An exposed phenylalanine on a helix, with a glutamate one turn away and a strand running alongside, marked the binding site on the target, an Smr domain-containing protein from Vibrio.

Target sequence: MLLESIRAATYEPAIRFKTDVTEARQRVVDFAIAEVRKKAEQGETVTVLTLDHIVNARYRLVDWLRSYFIKEGFSFSVSSTPERVTVIIRW

Starting minibinder, 92 residues: NSPRTRFRIRVIKSIIRLIARLPGKYKELKELFPKYGEKARRLRRFEERGEDETEGGREAQREVRYWRSKVHNVEWEIRQIFFNIEFQLPPL

Computed backbone of the complex, before any changes:
Amino acid sequence: MLLESIRAATYEPAIRFKTDVTEARQRVVDFAIAEVRKKAEQGETVTVLTLDHIVNARYRLVDWLRSYFIKEGFSFSVSSTPERVTVIIRW
Amino acid sequence: NSPRTRFRIRVIKSIIRLIARLPGKYKELKELFPKYGEKARRLRRFEERGEDETEGGREAQREVRYWRSKVHNVEWEIRQIFFNIEFQLPPL
């Protein structure tokens, strides 16, 4: 009990970060799909996501999004300004 | 002064900046919804009279699409703001 508790506290930051990355990547894909669906319902063939540089750098979200949407057959491009990363998804 | 502390400060500043945008966006919605509602009611009156395929009815349809698009754009901005805030918070 005590040893398990000490070990959990010792490893928790690394385990939490790994879980956070997996969750964040799933959530950004789900968010992007929802935005694609909303824009498609509006008759559009493009949607844009804006990501804070901190958010993208922490979880490498753009690379993950690119892999997913290219594999699914979408057009995928990225534009960057000092303020943010802009992802453009077309169908 | 540590790199971790400077990073955490950057995250906090980013979140505050994002939160600061929300009141203005909700104010925009409060101003847009009545305009959209006015145009929607006007279109409905044309439809009730069977006049939706007249020039007046088609103009009413264009007005509804215009104001609906305005509402959708602000709603999109709000979703982007909340998404970016959420990703910078610690997981629960």
């Amino acid at each position: 009990m005590l040893l398990e508790s000490i070990r959990a506290a010792t490893y928790e930051p690394a385990i939490r970060f790994k879980t956070d990355v997996t969750e964040a990547r799933q959530r950004v894909v789900d968010f992007a799909i929802a935005e694609v669906r909303k824009k498609a319902e509006q008759g559009e063939t493009v949607t844009v996501l804006t990501l804070d540089h901190i958010v993208n750098a922490r979880y490498r979200l753009v690379d993950w999004l690119r892999s997913y949407f290219i594999k699914e057959g979408f057009s995928f491009s990225v534009s960057s300004t000092p303020e943010r990363v802009t992802v453009i998804i077309r169908w | 002064n540590s790199p971790r502390t400077r990073f955490r400060i950057r995250v906090i500043k980013s979140i505050i900046r994002l939160i600061a945008r929300l009141p203005g966006k909700y104010k925009e919605l409060k101003e847009l919804f009545p305009k959209y509602g006015e145009k929607a009611r006007r279109l409905r009156r044309f439809e009730e009279r069977g006049e939706d395929e007249t020039e007046g009815g088609r103009e009413a349809q264009r007005e509804v699409r215009y104001w609906r698009s305005k509402v959708h754009n602000v709603e999109w901005e709000i979703r982007q703001i909340f998404f970016n805030i959420e990703f910078q918070l610690p997981p629960l």

All structures and all shifts in binding described here came from computation, and none was checked by experiment.

In the starting model, the binder's second helix made most of the contacts, passing over that phenylalanine, target F31, while its first helix reached target D52 and I54. Each round mutated the parent sequence, meaning the best design so far. Residues below belong to the binder unless identified as the target's.

Round 1 combined R to G at position 10 with R to M at position 79, and gave a large predicted loss. In the parent, R10 on the first helix lay against target I54, and R79 on the second formed a salt bridge with target E35. The variant could not be placed reliably. Methionine cannot keep a salt bridge and glycine tends to loosen helices, so either mutation could have contributed.

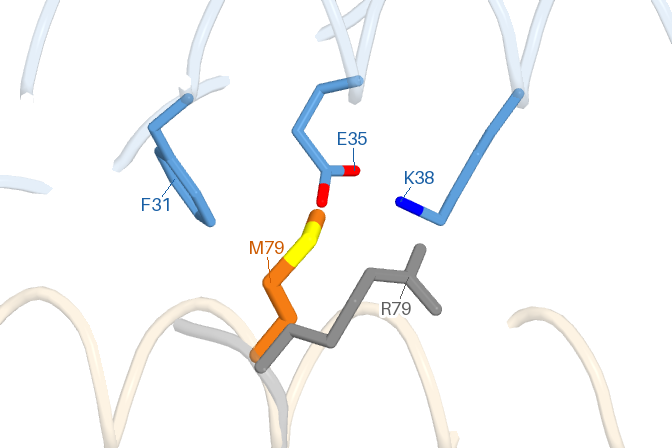
R to M at position 79, overlaid on the parent's pose near target F31, E35 and K38, with the old side chain gray, the new one orange and target residues blue. These views use one predicted model apiece and draw its polar contacts as dashes; the text counts only contacts that most of the models share.

Round 2, H to L at position 72 and R to F at position 79, was strongly disfavored by the calculation. H72 had hydrogen-bonded to target Q42. No dependable complex emerged, but neither hydrophobic replacement could have supplied the polar interaction of the residue it displaced.

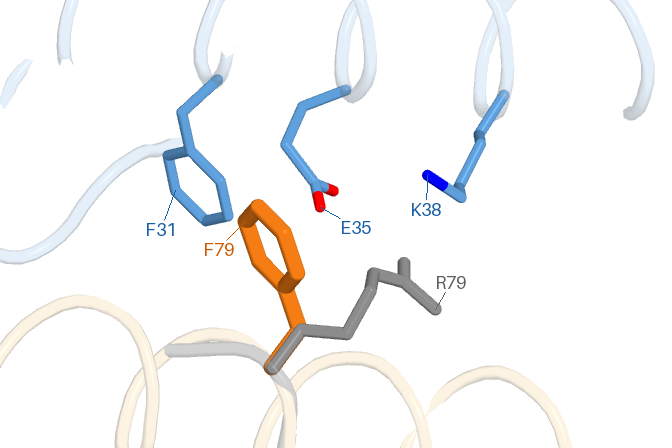
R to F at position 79, overlaid on the parent's pose beside target F31, E35 and K38.

Round 3 changed F to I at position 83 and E to A at position 86, and ranked worse. F83 had nestled among target V28, F31 and L51, while E86 paired with target R27. The new geometry was uncertain, leaving a poorly fitting branched side chain and a missing salt bridge as possible causes.

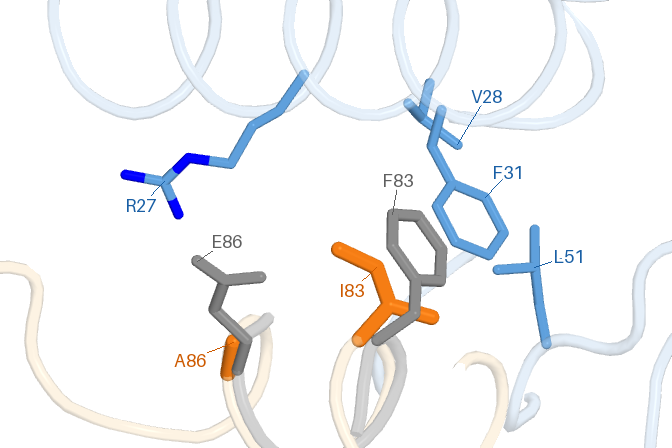
F to I at position 83 and E to A at position 86, with target R27, V28, F31 and L51.

In round 4, with R to A at position 79 and Q to H at position 80, computed binding went down sharply. Q80 had rested on target F31 and hydrogen-bonded to the backbone of target T50. Histidine may have missed that bond just as alanine removed the neighboring salt bridge, though the model was too uncertain to show it.

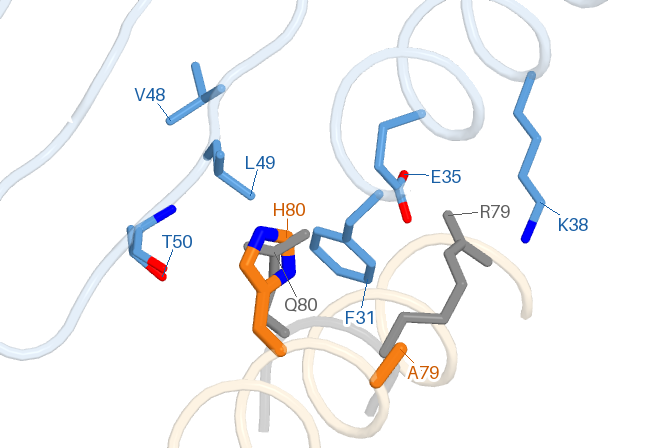
R to A at position 79 and Q to H at position 80, facing target F31, E35, K38 and T50.

Round 5 made one mutation, R to E at position 10, and ranked about level with the parent, which was kept. Arginine had leaned on target I54, whereas glutamate only grazed it. Neither that contact nor the positive charge appeared to matter much.

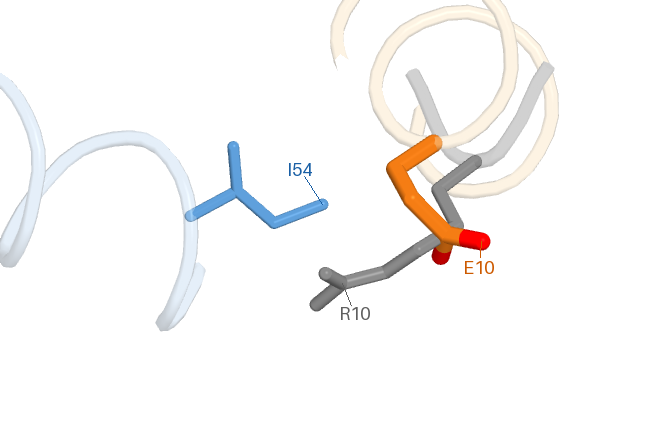
R to E at position 10, next to target I54.

Round 6 introduced H to Y at position 72 and F to Y at position 83, and ranked far worse. There was no trustworthy pose to inspect. A hydroxyl may have been costly among the nonpolar target residues around position 83, or the larger ring at 72 may have disrupted the bond to target Q42.

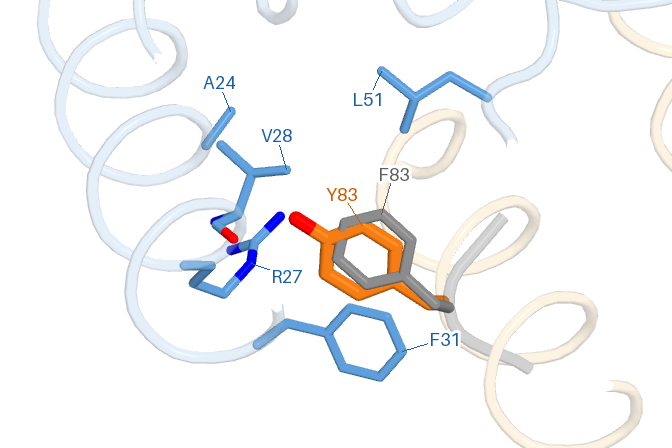
F to Y at position 83, among target A24, R27, V28, F31 and L51.

Round 7 paired Q to I at position 80 with Q to R at position 88, for a large predicted loss. Q88 had touched target V55, and Q80 had bonded to the target's strand. The variant's contacts were unresolved, but an isoleucine side chain has no way to make that hydrogen bond.

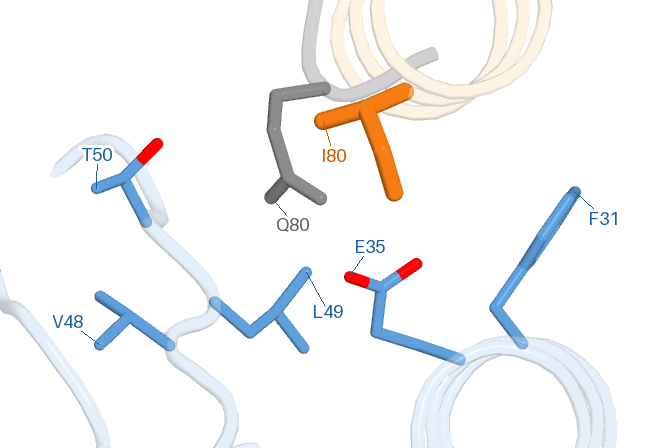
Q to I at position 80, with target F31, E35, V48, L49 and T50.

Round 8, F to R at position 33 and E to K at position 86, left computed binding essentially unchanged and was not carried forward. Position 33 had no consistent contact with the target in either form. K86 merely brushed target R27, so the salt bridge that E86 had made there seemed dispensable.

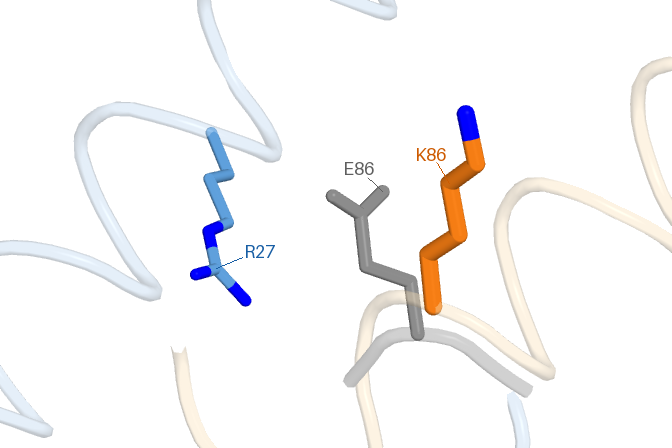
E to K at position 86, opposite target R27.

Round 9 brought Q to E at position 80 and N to M at position 84, and the calculation disfavored it heavily. Both original amides had hydrogen-bonded to the target backbone, Q80 at target T50 and N84 at target T50 and D52. No clear binding mode was found. Neither new side chain normally donates a hydrogen bond, which plausibly weakened the modelled hold on the strand.

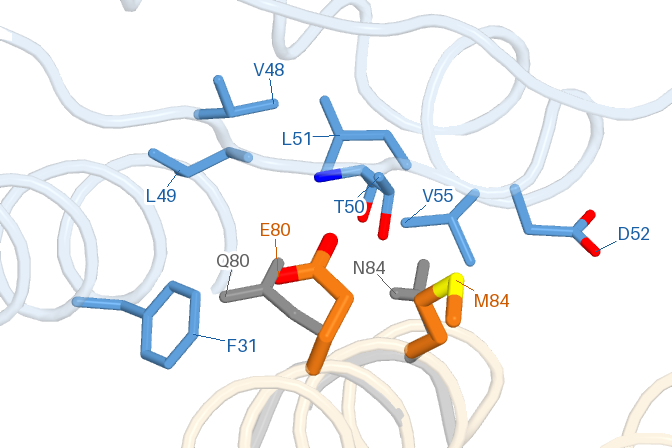
Q to E at position 80 and N to M at position 84, overlaid on the parent's pose along target F31, T50, L51 and D52.

Round 10 tested F to L at position 7 with F to Y at position 87, and computed binding went down. F7 had lain on target I54, and F87 had occupied a largely nonpolar pocket of target A24, R27, V28, V55, Y59 and L61. That pocket may have accommodated a hydroxyl poorly, but the pose was unreliable and the two mutations were never separated.

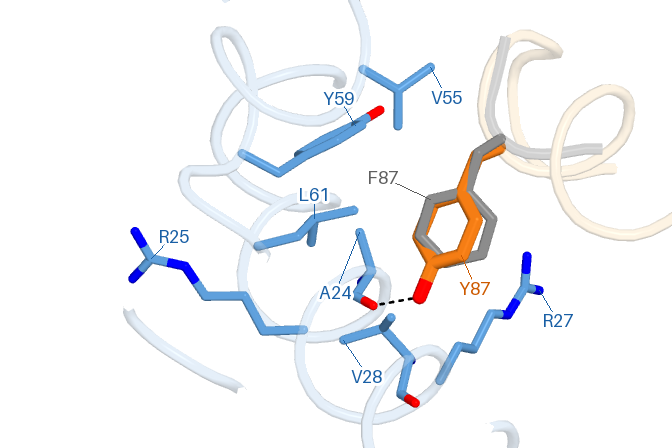
F to Y at position 87, surrounded by target A24, R27, V28, V55, Y59 and L61.

Round 11, F to I at position 7 and R to V at position 79, ranked far worse. Its placement on the target was again doubtful. All four variants lacking R79 had now fallen steeply, pointing to the salt bridge with target E35, although each also carried a second mutation.

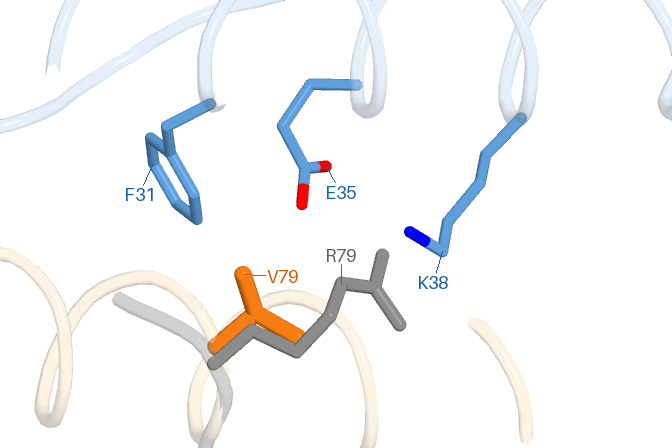
R to V at position 79, overlaid on the parent's pose near target F31, E35 and K38.

Round 12 applied Q to R at position 88 alone, and produced a predicted loss. The model gave no firm contacts, but a long, charged side chain probably suited the surface at target V55 poorly. The drop was smaller than in round 7, suggesting that isoleucine at position 80 had added its own penalty there.

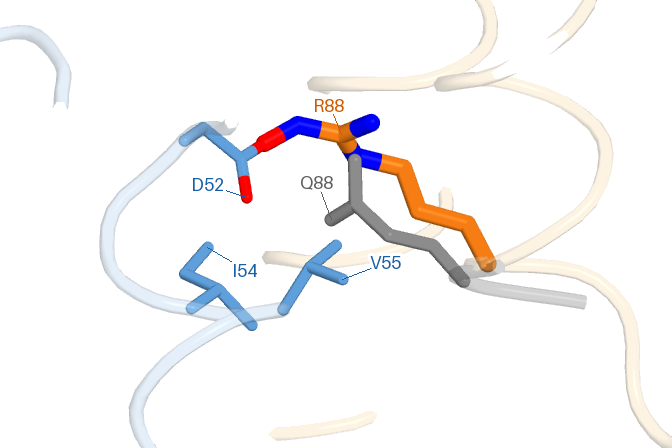
Q to R at position 88, beside target D52, I54 and V55.

Round 13 changed W to S at position 76, and gave a large predicted gain. Tryptophan had pressed against target V48 and bonded to its backbone, whereas serine hydrogen-bonded to target E35. Further hydrogen bonds appeared from S69 to target E44, from N73 to target K39 and from Q80 to the backbone of target V48, while F87 lost touch with target V28. Despite making contacts of its own, the bulky ring had probably held the helix away from these polar partners. This variant became the parent sequence.

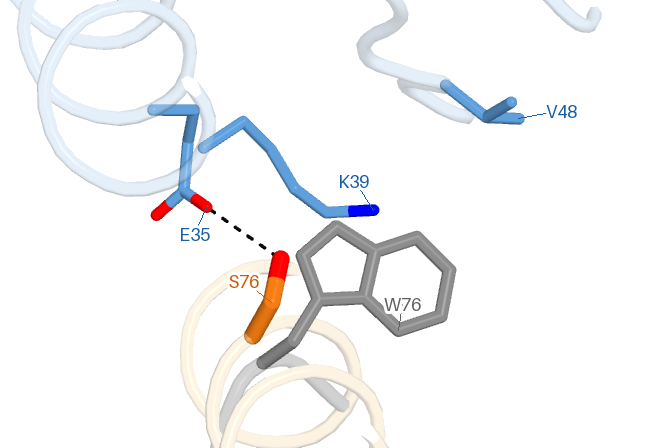
W to S at position 76, with target E35, K39 and V48.

Round 14 added F to L at both positions 83 and 87, and was favored by the calculation. L83 kept contact with target R27 and F31 but gave up target V28 and L51. L87 stayed against target A24, V55 and Y59, exchanged target R27 and L61 for target V28, and made a backbone hydrogen bond to target R58. N84 also settled against target D52. The smaller hydrophobic side chains may have let the helix seat more closely, and both passed into the parent sequence.

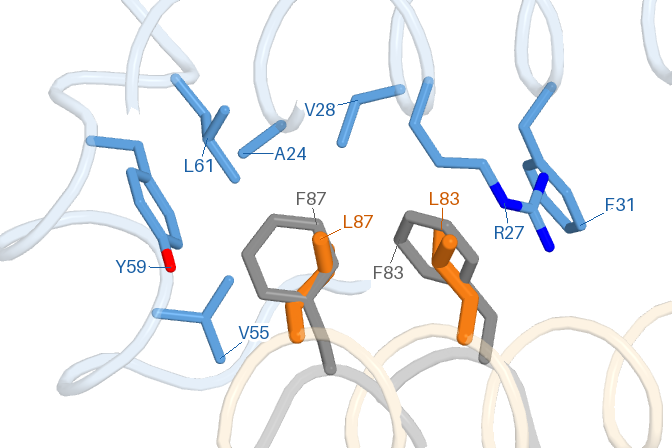
F to L at positions 83 and 87, against target A24, R27, V28, F31, V55 and Y59.

In round 15, with Q to L at position 88 and P to L at position 91, computed binding went up. Where glutamine had met only target V55, L88 spread across target D52, I54 and V55. P91 had been touching target D20, and L91 lay against target R58 instead. Q80 gained a hydrogen bond to target T50, and L87 drew away from target V28. Better nonpolar coverage, a more regular helix end without proline, or both could explain the result. The pair was carried forward.

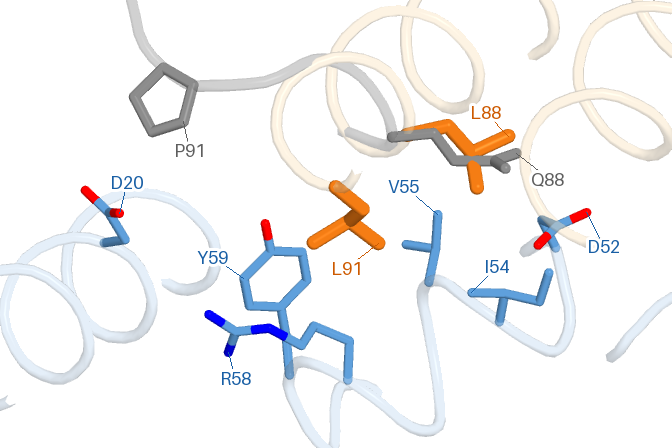
Q to L at position 88 and P to L at position 91, near target D20, D52, I54, V55 and R58.

Round 16 made N to D at position 84 and L to K at position 88, and ranked worse. Aspartate lost the hydrogen bonds to the backbone of target T50 and D52 and retained only glancing contact. K88 formed a salt bridge with target D52 but left target I54, as did V11, and L87 shifted within its pocket. The new charge pair apparently did not repay the lost backbone bonds and nonpolar contact, and the parent was retained.

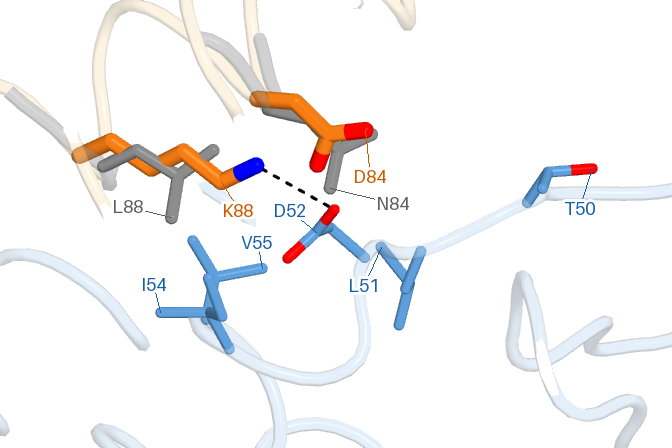
N to D at position 84 and L to K at position 88, with target T50, L51, D52, I54 and V55.

Round 17, R to P at position 10 and S to T at position 76, was disfavored by the calculation. Threonine kept the bond to target E35 and added contact with target F31, while H72 reached target E35 and K38. Position 10 hardly met target I54 before or after. However, F7 separated from target I54, S69 lost its bond to target E44, and R79 no longer lay against target K38. Proline may have distorted the first helix, but the contacts did not establish which mutation was responsible.

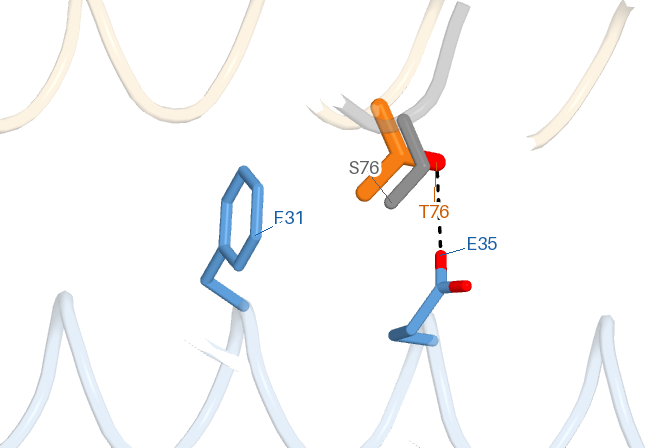
S to T at position 76, beside target F31 and E35.

The best design was therefore the round 15 variant, which ranked far better than the start and carried S76, L83, L87, L88 and L91.

Its sequence: NSPRTRFRIRVIKSIIRLIARLPGKYKELKELFPKYGEKARRLRRFEERGEDETEGGREAQREVRYWRSKVHNVESEIRQIFLNIELLLPLL

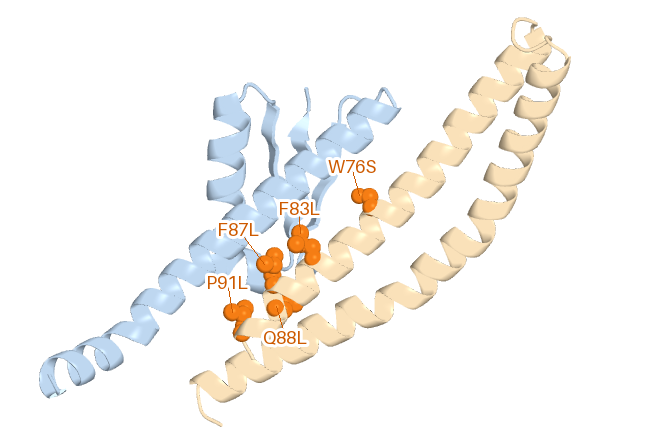
The final complex, with the target pale blue, the binder pale orange and side chains that differ from the start as orange spheres.

Against this target, the predictions favored a helix with a polar stretch followed by a hydrophobic one. The polar stretch did best with a small hydrogen-bonding residue at 76 and arginine at 79, both facing target E35, supported by S69, H72 and N73. Amides at 80 and 84 held the target backbone from V48 to D52. Leucines were preferred at 83 on target F31, at 87 among target A24, V55 and Y59, at 88 over target I54 and V55, and at 91 against target R58. Positions 10 and 86 tolerated charge reversal.

The calculations argued against tryptophan at 76 and a positive charge at 88. With less certainty, because the mutations came in pairs, they also argued against replacing R79 or either amide, placing tyrosine at 83 or 87, and putting glycine or proline within the first helix.